# Mutations in a nanobody directed at a bacterial cold-shock domain

The binder covers a face of a bacterial cold-shock domain (CSD) protein where strands expose aromatic and aliphatic side chains, bordered by loops rich in lysine and glutamate.

Target: MKGTVELFNEAKGFGFIKPDEGEKHLIVQRGNIIAPSHSLIEGQRVEFEIIQGEKGLEAVKVNIL

Starting nanobody: DVQLVESGGGLVNPGGSLRLSCAASGRTSIIYYMGWFRQAPGKEREFVVAIGRDGSTQDAVSLEGRFTISRDNAKNTVYLQINSLRPEDTAVYYCASNLGSDPSYAVLIEYYVYWGQGTLVTVSS

Structure prediction before any mutation:
Amino acid sequence: MKGTVELFNEAKGFGFIKPDEGEKHLIVQRGNIIAPSHSLIEGQRVEFEIIQGEKGLEAVKVNIL
Amino acid sequence: DVQLVESGGGLVNPGGSLRLSCAASGRTSIIYYMGWFRQAPGKEREFVVAIGRDGSTQDAVSLEGRFTISRDNAKNTVYLQINSLRPEDTAVYYCASNLGSDPSYAVLIEYYVYWGQGTLVTVSS
């Protein structure tokens, strides 16, 4: 699935991704970002998978495109 | 790029009621949950209640339904109705916003990204 990074809070290590399909933002944790920096920048295009985590739905295996 | 401004705090007698408001401005279209938190003197800030874009609500179980959130979409404003006020409800009440739509994250303070300055509610005898 593809989407766009809406916001990434560097200090807290999480962000939000807006999927290309659907209207609901997904949480992404730093540990689920594959990129070497383990960080995202607002506006970046990403590819990811959705899982049902312990607390709710999350984006995982997040790759910068 | 989202601003939140709380109002409506004040001094009230035990058993009374109070209505707080939170006006949002800026890029409000990215917000999914608007929530209320509170911080009593000497305590950690804690979740009270939240309302999603779809109108669904998430409440802290320990508050026994005395706190009701509502929203006026035309004004980008949420309200917190506090009934049957008790001295332990004395706190600074904060409005906050969350971009994520999953209700499990709506109750978790760490995922709220925009915050107001707070409004003080004092319950006296």
């Amino acid at each position: 699935m593809k989407g766009t990074v809406e916001l990434f809070n560097e200090a807290k290590g999480f962000g939000f991704i807006k999927p290309d399909e659907g209207e609901k933002h997904l949480i992404v944790q730093r540990g689920n970002i594959i990129a070497p920096s383990h960080s995202l920048i607002e506006g970046q295009r990403v590819e990811f998978e959705i899982i049902q985590g312990e607390k709710g739905l999350e984006a995982v295996k997040v790759n910068i495109l | 790029d989202v601003q939140l401004v709380e109002s409506g705090g004040g001094l009230v007698n035990p058993g009374g009621s109070l209505r707080l408001s939170c006006a949002a401005s800026g890029r409000t279209s990215i917000i999914y949950y608007m929530g209320w938190f509170r911080q009593a003197p000497g305590k950690e800030r804690e979740f009270v209640v939240a309302i999603g874009r779809d109108g669904s609500t998430q409440d802290a179980v320990s508050l026994e339904g005395r706190f009701t959130i509502s929203r006026d979409n035309a004004k980008n404003t949420v309200y917190l109705q506090i009934n049957s006020l008790r001295p332990e409800d004395t706190a600074v009440y904060y409005c906050a916003s969350n971009l994520g739509s999953d209700p499990s994250y709506a109750v978790l303070i760490e995922y709220y990204v925009y915050w107001g300055q707070g409004t003080l509610v004092t319950v006296s005898s």

Structures and outcomes are computed rather than measured, with each mutation's effect inferred from how a predictive model scores the interface. Numbering is sequential along each chain. Each variant is built on the best design so far and compared with it. Mutations are in the binder's CDR3 loop unless noted.

## Arginine 27 to proline, leucine 99 to isoleucine, tyrosine 114 to tryptophan

This variant ranks lower and has no reliable pose. Originally, CDR1 Arg27 forms a salt bridge with target Glu6, Leu99 rests on target Leu7 and Phe16, and Tyr114 grazes Leu7. No single mutation can be blamed.

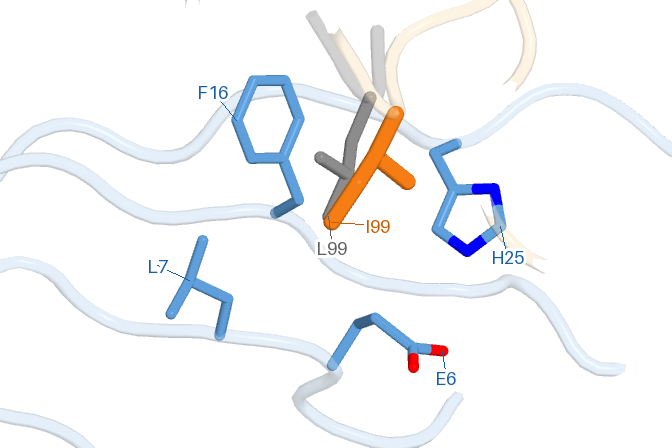
Leucine 99 to isoleucine near target Leu7 and Phe16, with the old side chain gray, the new orange and target residues blue. Only one of the repeated predictions is pictured each time, with dashes for its possible hydrogen bonds; only those that persist from model to model count as bonds in the text.

## Tyrosine 111 to asparagine

The mutation is expected to reduce affinity, and the binder's placement becomes uncertain. Tyr111 covers target Phe14 and Ile27 and hydrogen-bonds to Gln29. A short amide probably cannot replace that broad ring.

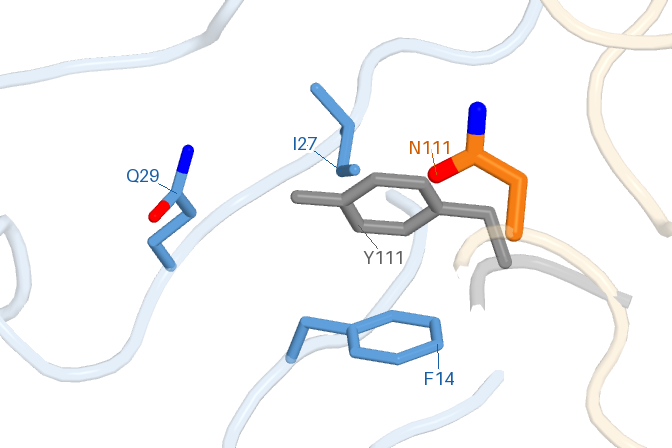
Tyrosine 111 to asparagine near target Phe14, Ile27 and Gln29.

## Glycine 100 to glutamine

The ranking is essentially unchanged. Gly100 skims target Phe16 and His25, whereas glutamine reaches target Ile27. Binder Asp102 loses a hydrogen bond and Glu110 a salt bridge, perhaps offsetting the added packing.

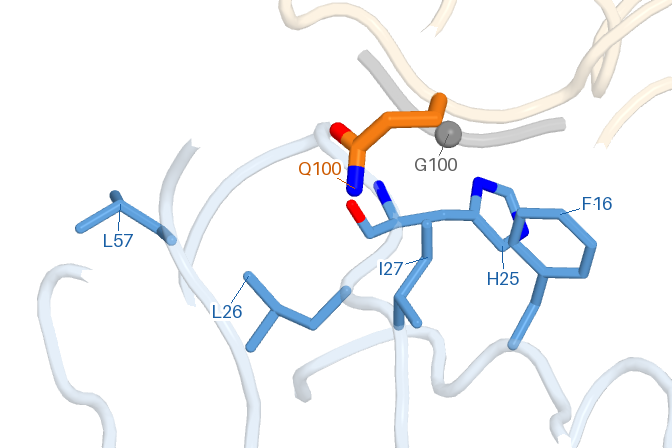
Glycine 100 to glutamine near target Phe16, His25 and Ile27.

## Serine 104 to arginine

This variant scores about the same. Serine's hydrogen bond to the target Lys55 backbone gives way to arginine packing along Lys55 and Gly56, suggesting that the bond is dispensable.

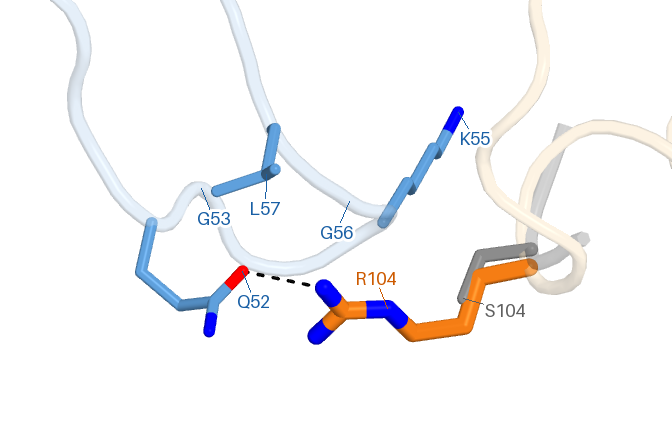
Serine 104 to arginine near target Lys55 and Gly56.

## Serine 101 to aspartate, tyrosine 105 to lysine, tyrosine 111 to methionine

The combination is inferior by the score and yields no dependable complex. Ser101 originally touches target Lys24, and both tyrosines contact target Ile27. Removing two rings from that hydrophobic patch is a plausible cause, though the effects cannot be separated.

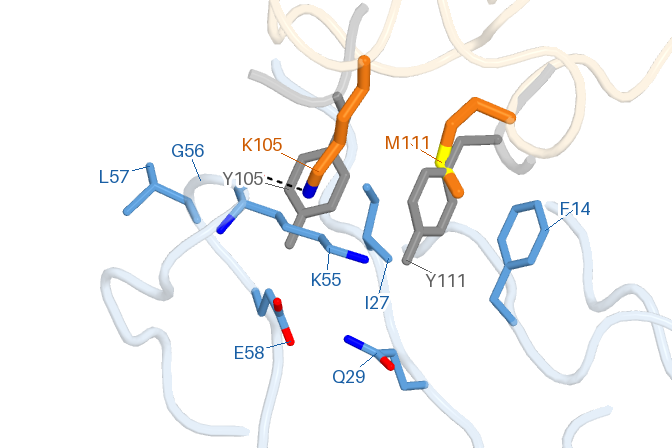
Tyrosine 105 to lysine and tyrosine 111 to methionine near target Phe14, Ile27 and Lys55.

## Arginine 27 to lysine

Predicted affinity holds steady. Lysine keeps the CDR1 salt bridge with target Glu6, so either positive side chain appears adequate.

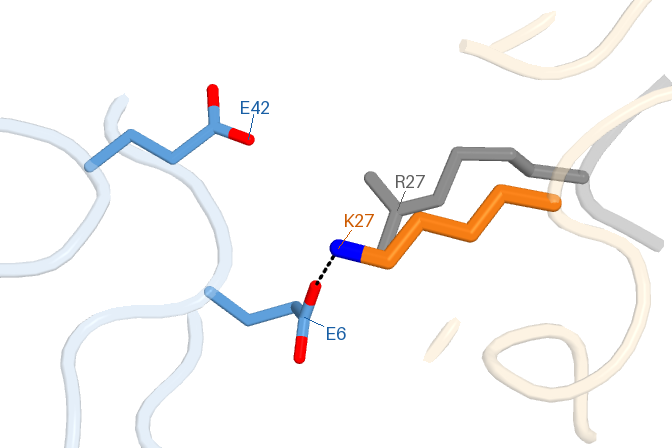
Arginine 27 to lysine near target Glu6 and Glu42.

## Arginine 27 to methionine, leucine 108 to phenylalanine, tyrosine 111 to phenylalanine

Together these rank lower, with no trustworthy pose. They remove the CDR1 charge that pairs with target Glu6, enlarge the side chain against target Lys55, and delete the hydroxyl that bonds to target Gln29. Any of these could matter.

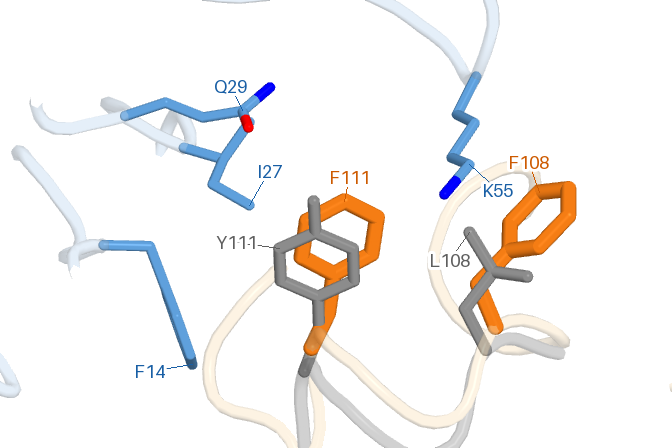
Tyrosine 111 and leucine 108 to phenylalanine near target Phe14, Gln29 and Lys55.

## Tyrosine 105 to phenylalanine

This mutation is expected to enhance affinity and is carried forward. The ring stays against target Ile27, Lys55 and Gly56, and now packs against Glu58 instead of hydrogen-bonding to it. Binder Ser101 gains a backbone hydrogen bond with target His25, and Val113 reaches target Phe16. Losing the hydroxyl may let the loop settle more closely.

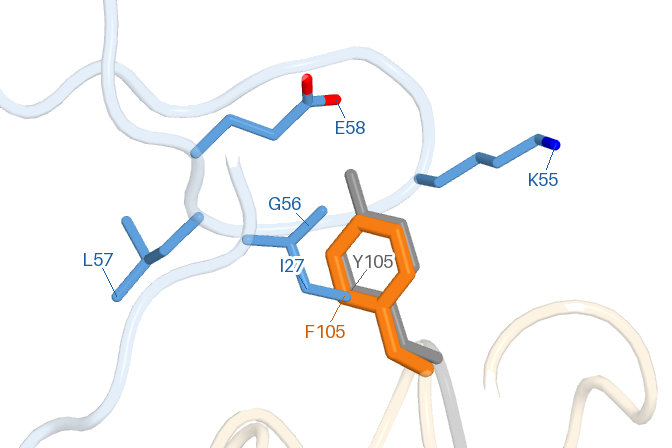
Tyrosine 105 to phenylalanine near target Ile27, Lys55 and Glu58.

## Asparagine 98 to isoleucine, glycine 100 to serine, serine 101 to tryptophan

The variant ranks higher, and all three mutations are kept. Ile98 and Ser100 pack against target Phe16, which their predecessors only brush, and Ser100 also meets target Ile27. Trp101 gives up serine's bonds to target His25 and lies against Lys24 and Leu57. Fuller coverage of nonpolar surface may explain the joint gain.

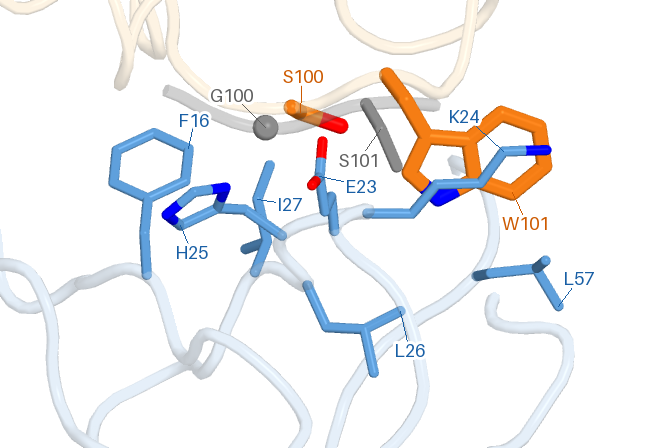
Serine 101 to tryptophan and glycine 100 to serine near target Phe16, Lys24 and Leu57.

## Isoleucine 30 to leucine

Predicted affinity falls sharply. Both isomers pack against target Glu6 from CDR1, and the contacts do not explain the drop.

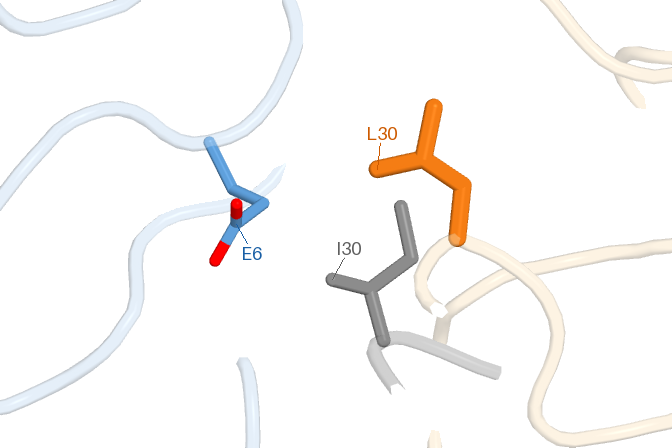
Isoleucine 30 to leucine near target Glu6.

## Glutamate 110 to tryptophan

Superior by the score, this variant becomes the best design so far. A salt bridge with target Lys55 is exchanged for packing on target Lys12 and Phe14, plus a hydrogen bond from the binder backbone to Lys12. Covering an exposed aromatic ring is probably worth more than a solvent-exposed charge pair.

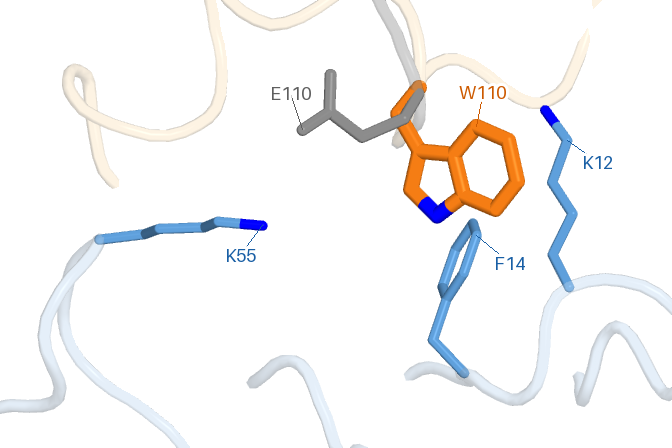
Glutamate 110 to tryptophan near target Lys12, Phe14 and Lys55.

## Leucine 99 to arginine

This variant ranks far lower, and no convincing pose remains. Leu99 now sits among target Glu6, Leu7, Phe16 and His25. Despite the nearby glutamate, a long charged side chain seems poorly suited to this largely nonpolar spot.

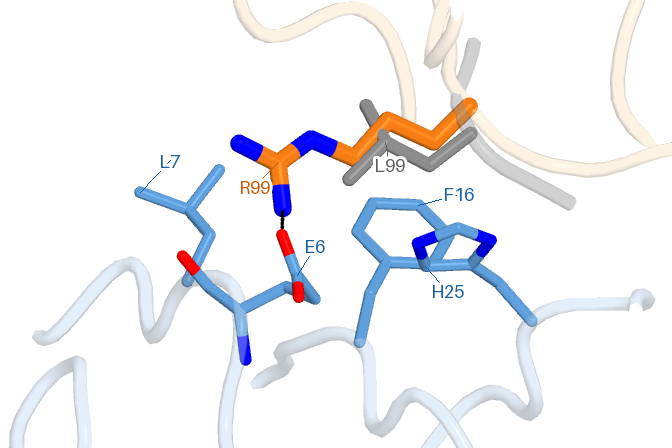
Leucine 99 to arginine near target Glu6, Leu7, Phe16 and His25.

## Serine 104 to glycine

The variant ranks higher and is adopted. By now Ser104 only grazes target Lys55, as does glycine. Binder Trp101 shifts from target Leu57 to Glu23, Asp102 gains contact with target Gly56, and Tyr111 leaves Lys55. These exchanges offer no clear explanation, although glycine may ease the loop's turn.

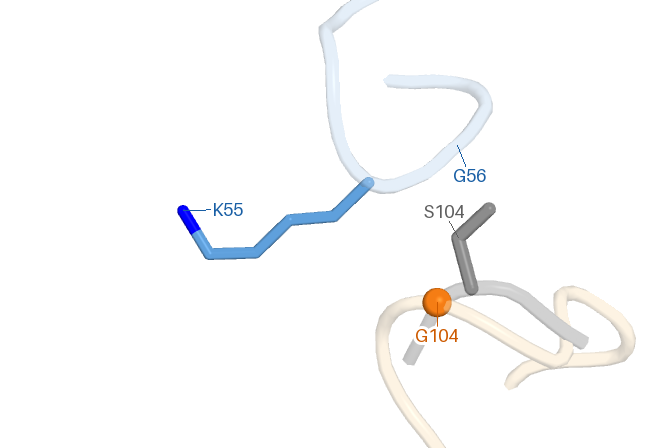
Serine 104 to glycine near target Lys55 and Gly56.

## Leucine 99 to isoleucine, aspartate 102 to asparagine, tyrosine 111 to arginine

The combination is expected to reduce affinity greatly and leaves the pose unresolved. It alters Leu99 on target Phe16, Asp102 at the target Leu57 backbone and Tyr111 on target Phe14. The result fits the earlier sensitivity of positions 99 and 111 without isolating either.

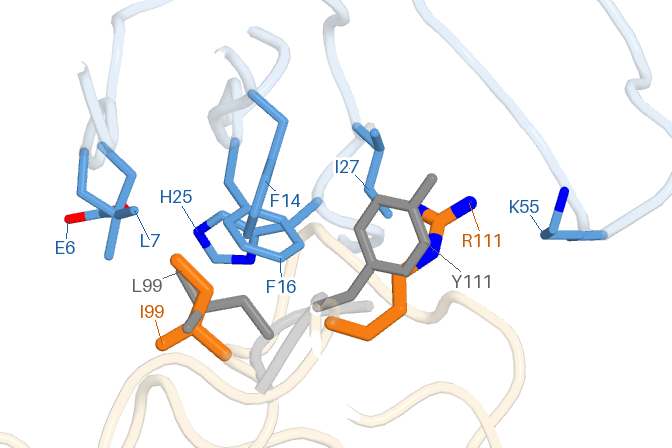
Tyrosine 111 to arginine and leucine 99 to isoleucine, overlaid on the earlier design's pose, near target Leu7, Phe14 and Phe16.

## Tryptophan 101 to asparagine

Asparagine is inferior by the score. It keeps contact with target Lys24 but not Glu23, and binder Leu99 loses target Leu7. This single mutation supports a role for tryptophan's broad surface against the target loop.

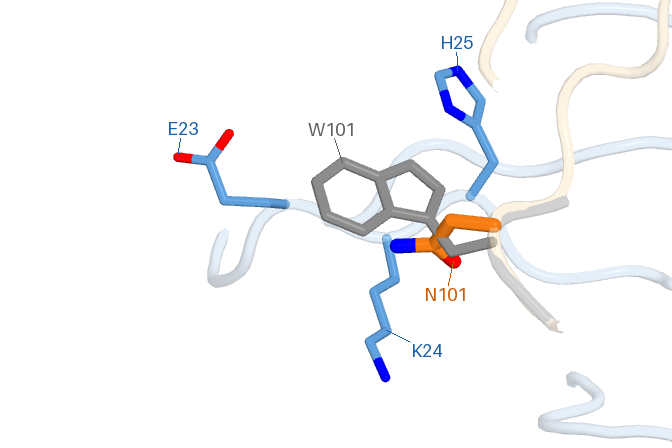
Tryptophan 101 to asparagine near target Glu23 and Lys24.

## Aspartate 102 to glutamine

No real change in affinity is predicted. Glutamine preserves the contact with target Gly56 and the hydrogen bond to the Leu57 backbone, so a negative charge appears unnecessary.

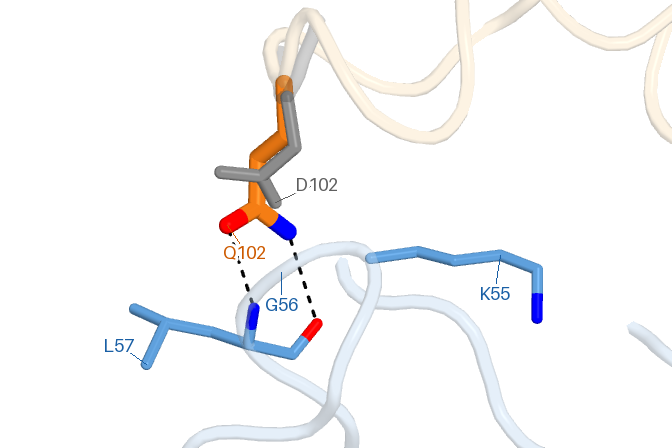
Aspartate 102 to glutamine near target Gly56 and Leu57.

## Isoleucine 109 to leucine

The two designs rank alike. Isoleucine only skirts target Lys12 and leucine makes no consistent contact, as expected of a peripheral position.

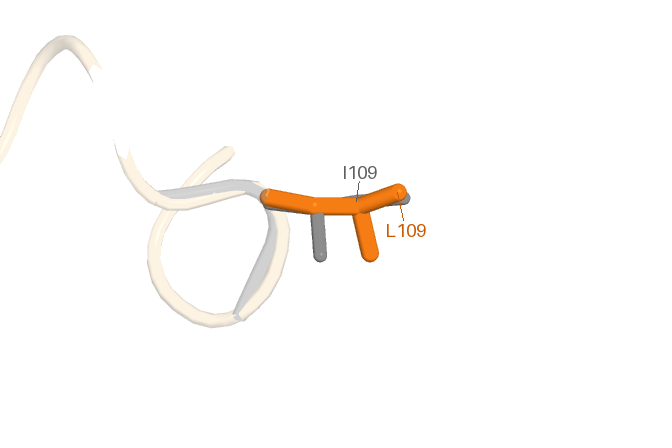
Isoleucine 109 to leucine, with no target residue close enough to be drawn.

## Tyrosine 111 to threonine

Threonine ranks lower. It still touches target Ile27 but loses Phe14 and the Gln29 hydrogen bond, while binder Trp110 moves from target Lys12 to Ile27. As with asparagine, a small polar side chain apparently cannot span this site.

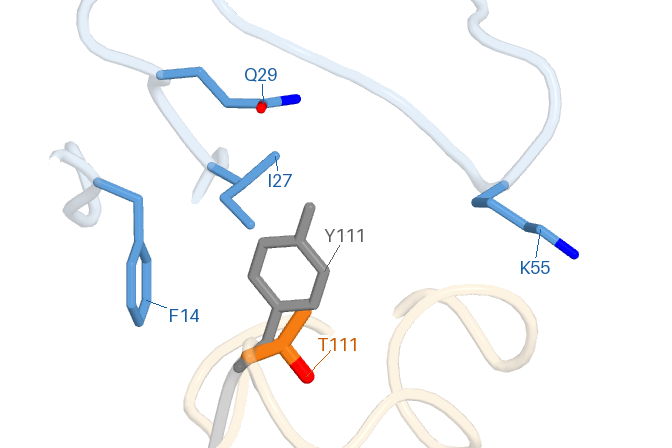
Tyrosine 111 to threonine near target Phe14, Ile27 and Gln29.

## Tyrosine 112 to leucine

This variant is far inferior by the score and has no credible pose. Tyr112 makes only marginal contact with target Lys12, so direct contacts do not account for the loss. The ring may instead support CDR3's shape.

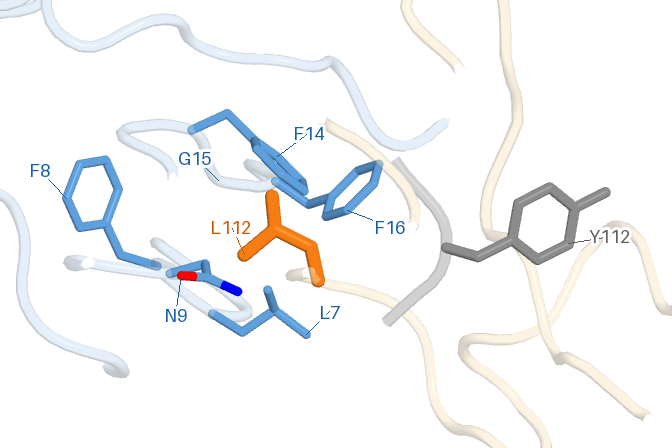
Tyrosine 112 to leucine, overlaid on the earlier design's pose, near target Phe8, Asn9 and Phe14.

## Final design

The best design overall is the variant that introduces Gly104, and it also carries the new Ile98, Ser100, Trp101, Phe105 and Trp110. It ranks far above the starting nanobody, and its interface is predicted with confidence.

Final sequence: DVQLVESGGGLVNPGGSLRLSCAASGRTSIIYYMGWFRQAPGKEREFVVAIGRDGSTQDAVSLEGRFTISRDNAKNTVYLQINSLRPEDTAVYYCASILSWDPGFAVLIWYYVYWGQGTLVTVSS

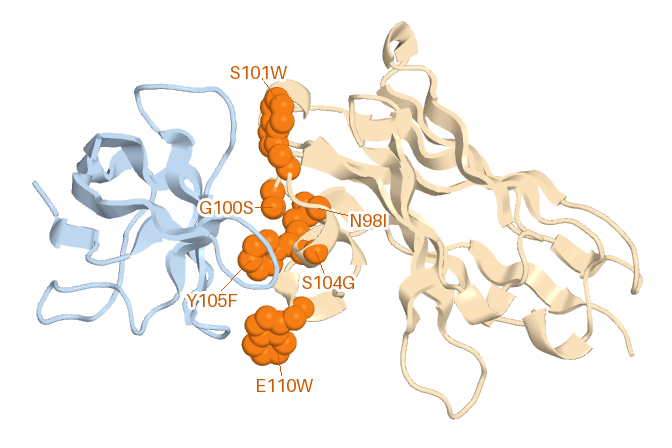
The final complex, with the target pale blue, the binder pale orange and side chains that differ from the start as orange spheres.

## What the target wants from a binder

The predictions favor broad hydrophobic coverage of target Leu7, Phe14, Phe16 and Ile27. Binder Leu99 and Ile98 supply aliphatic packing around Phe16, while Phe105, Trp110 and Tyr111 lay rings over Ile27 and Phe14. Tyr111 also hydrogen-bonds to target Gln29, and every variant replacing it ranks lower. At the rim, the predictions favor tryptophan at binder position 101, against target Glu23 and Lys24, and glycine at 104.

Polar contacts appear more negotiable. Arginine or lysine at binder position 27 pairs with target Glu6, and aspartate or glutamine at 102 bonds to the target Leu57 backbone. Neither the salt bridge to target Lys55 nor the hydrogen bond to target Glu58 needs preserving.

The predictions disfavor arginine at binder position 99 and small polar side chains at 101 or 111. They also argue for keeping binder Ile30 and Tyr112, where leucine is costly despite the few direct contacts at stake.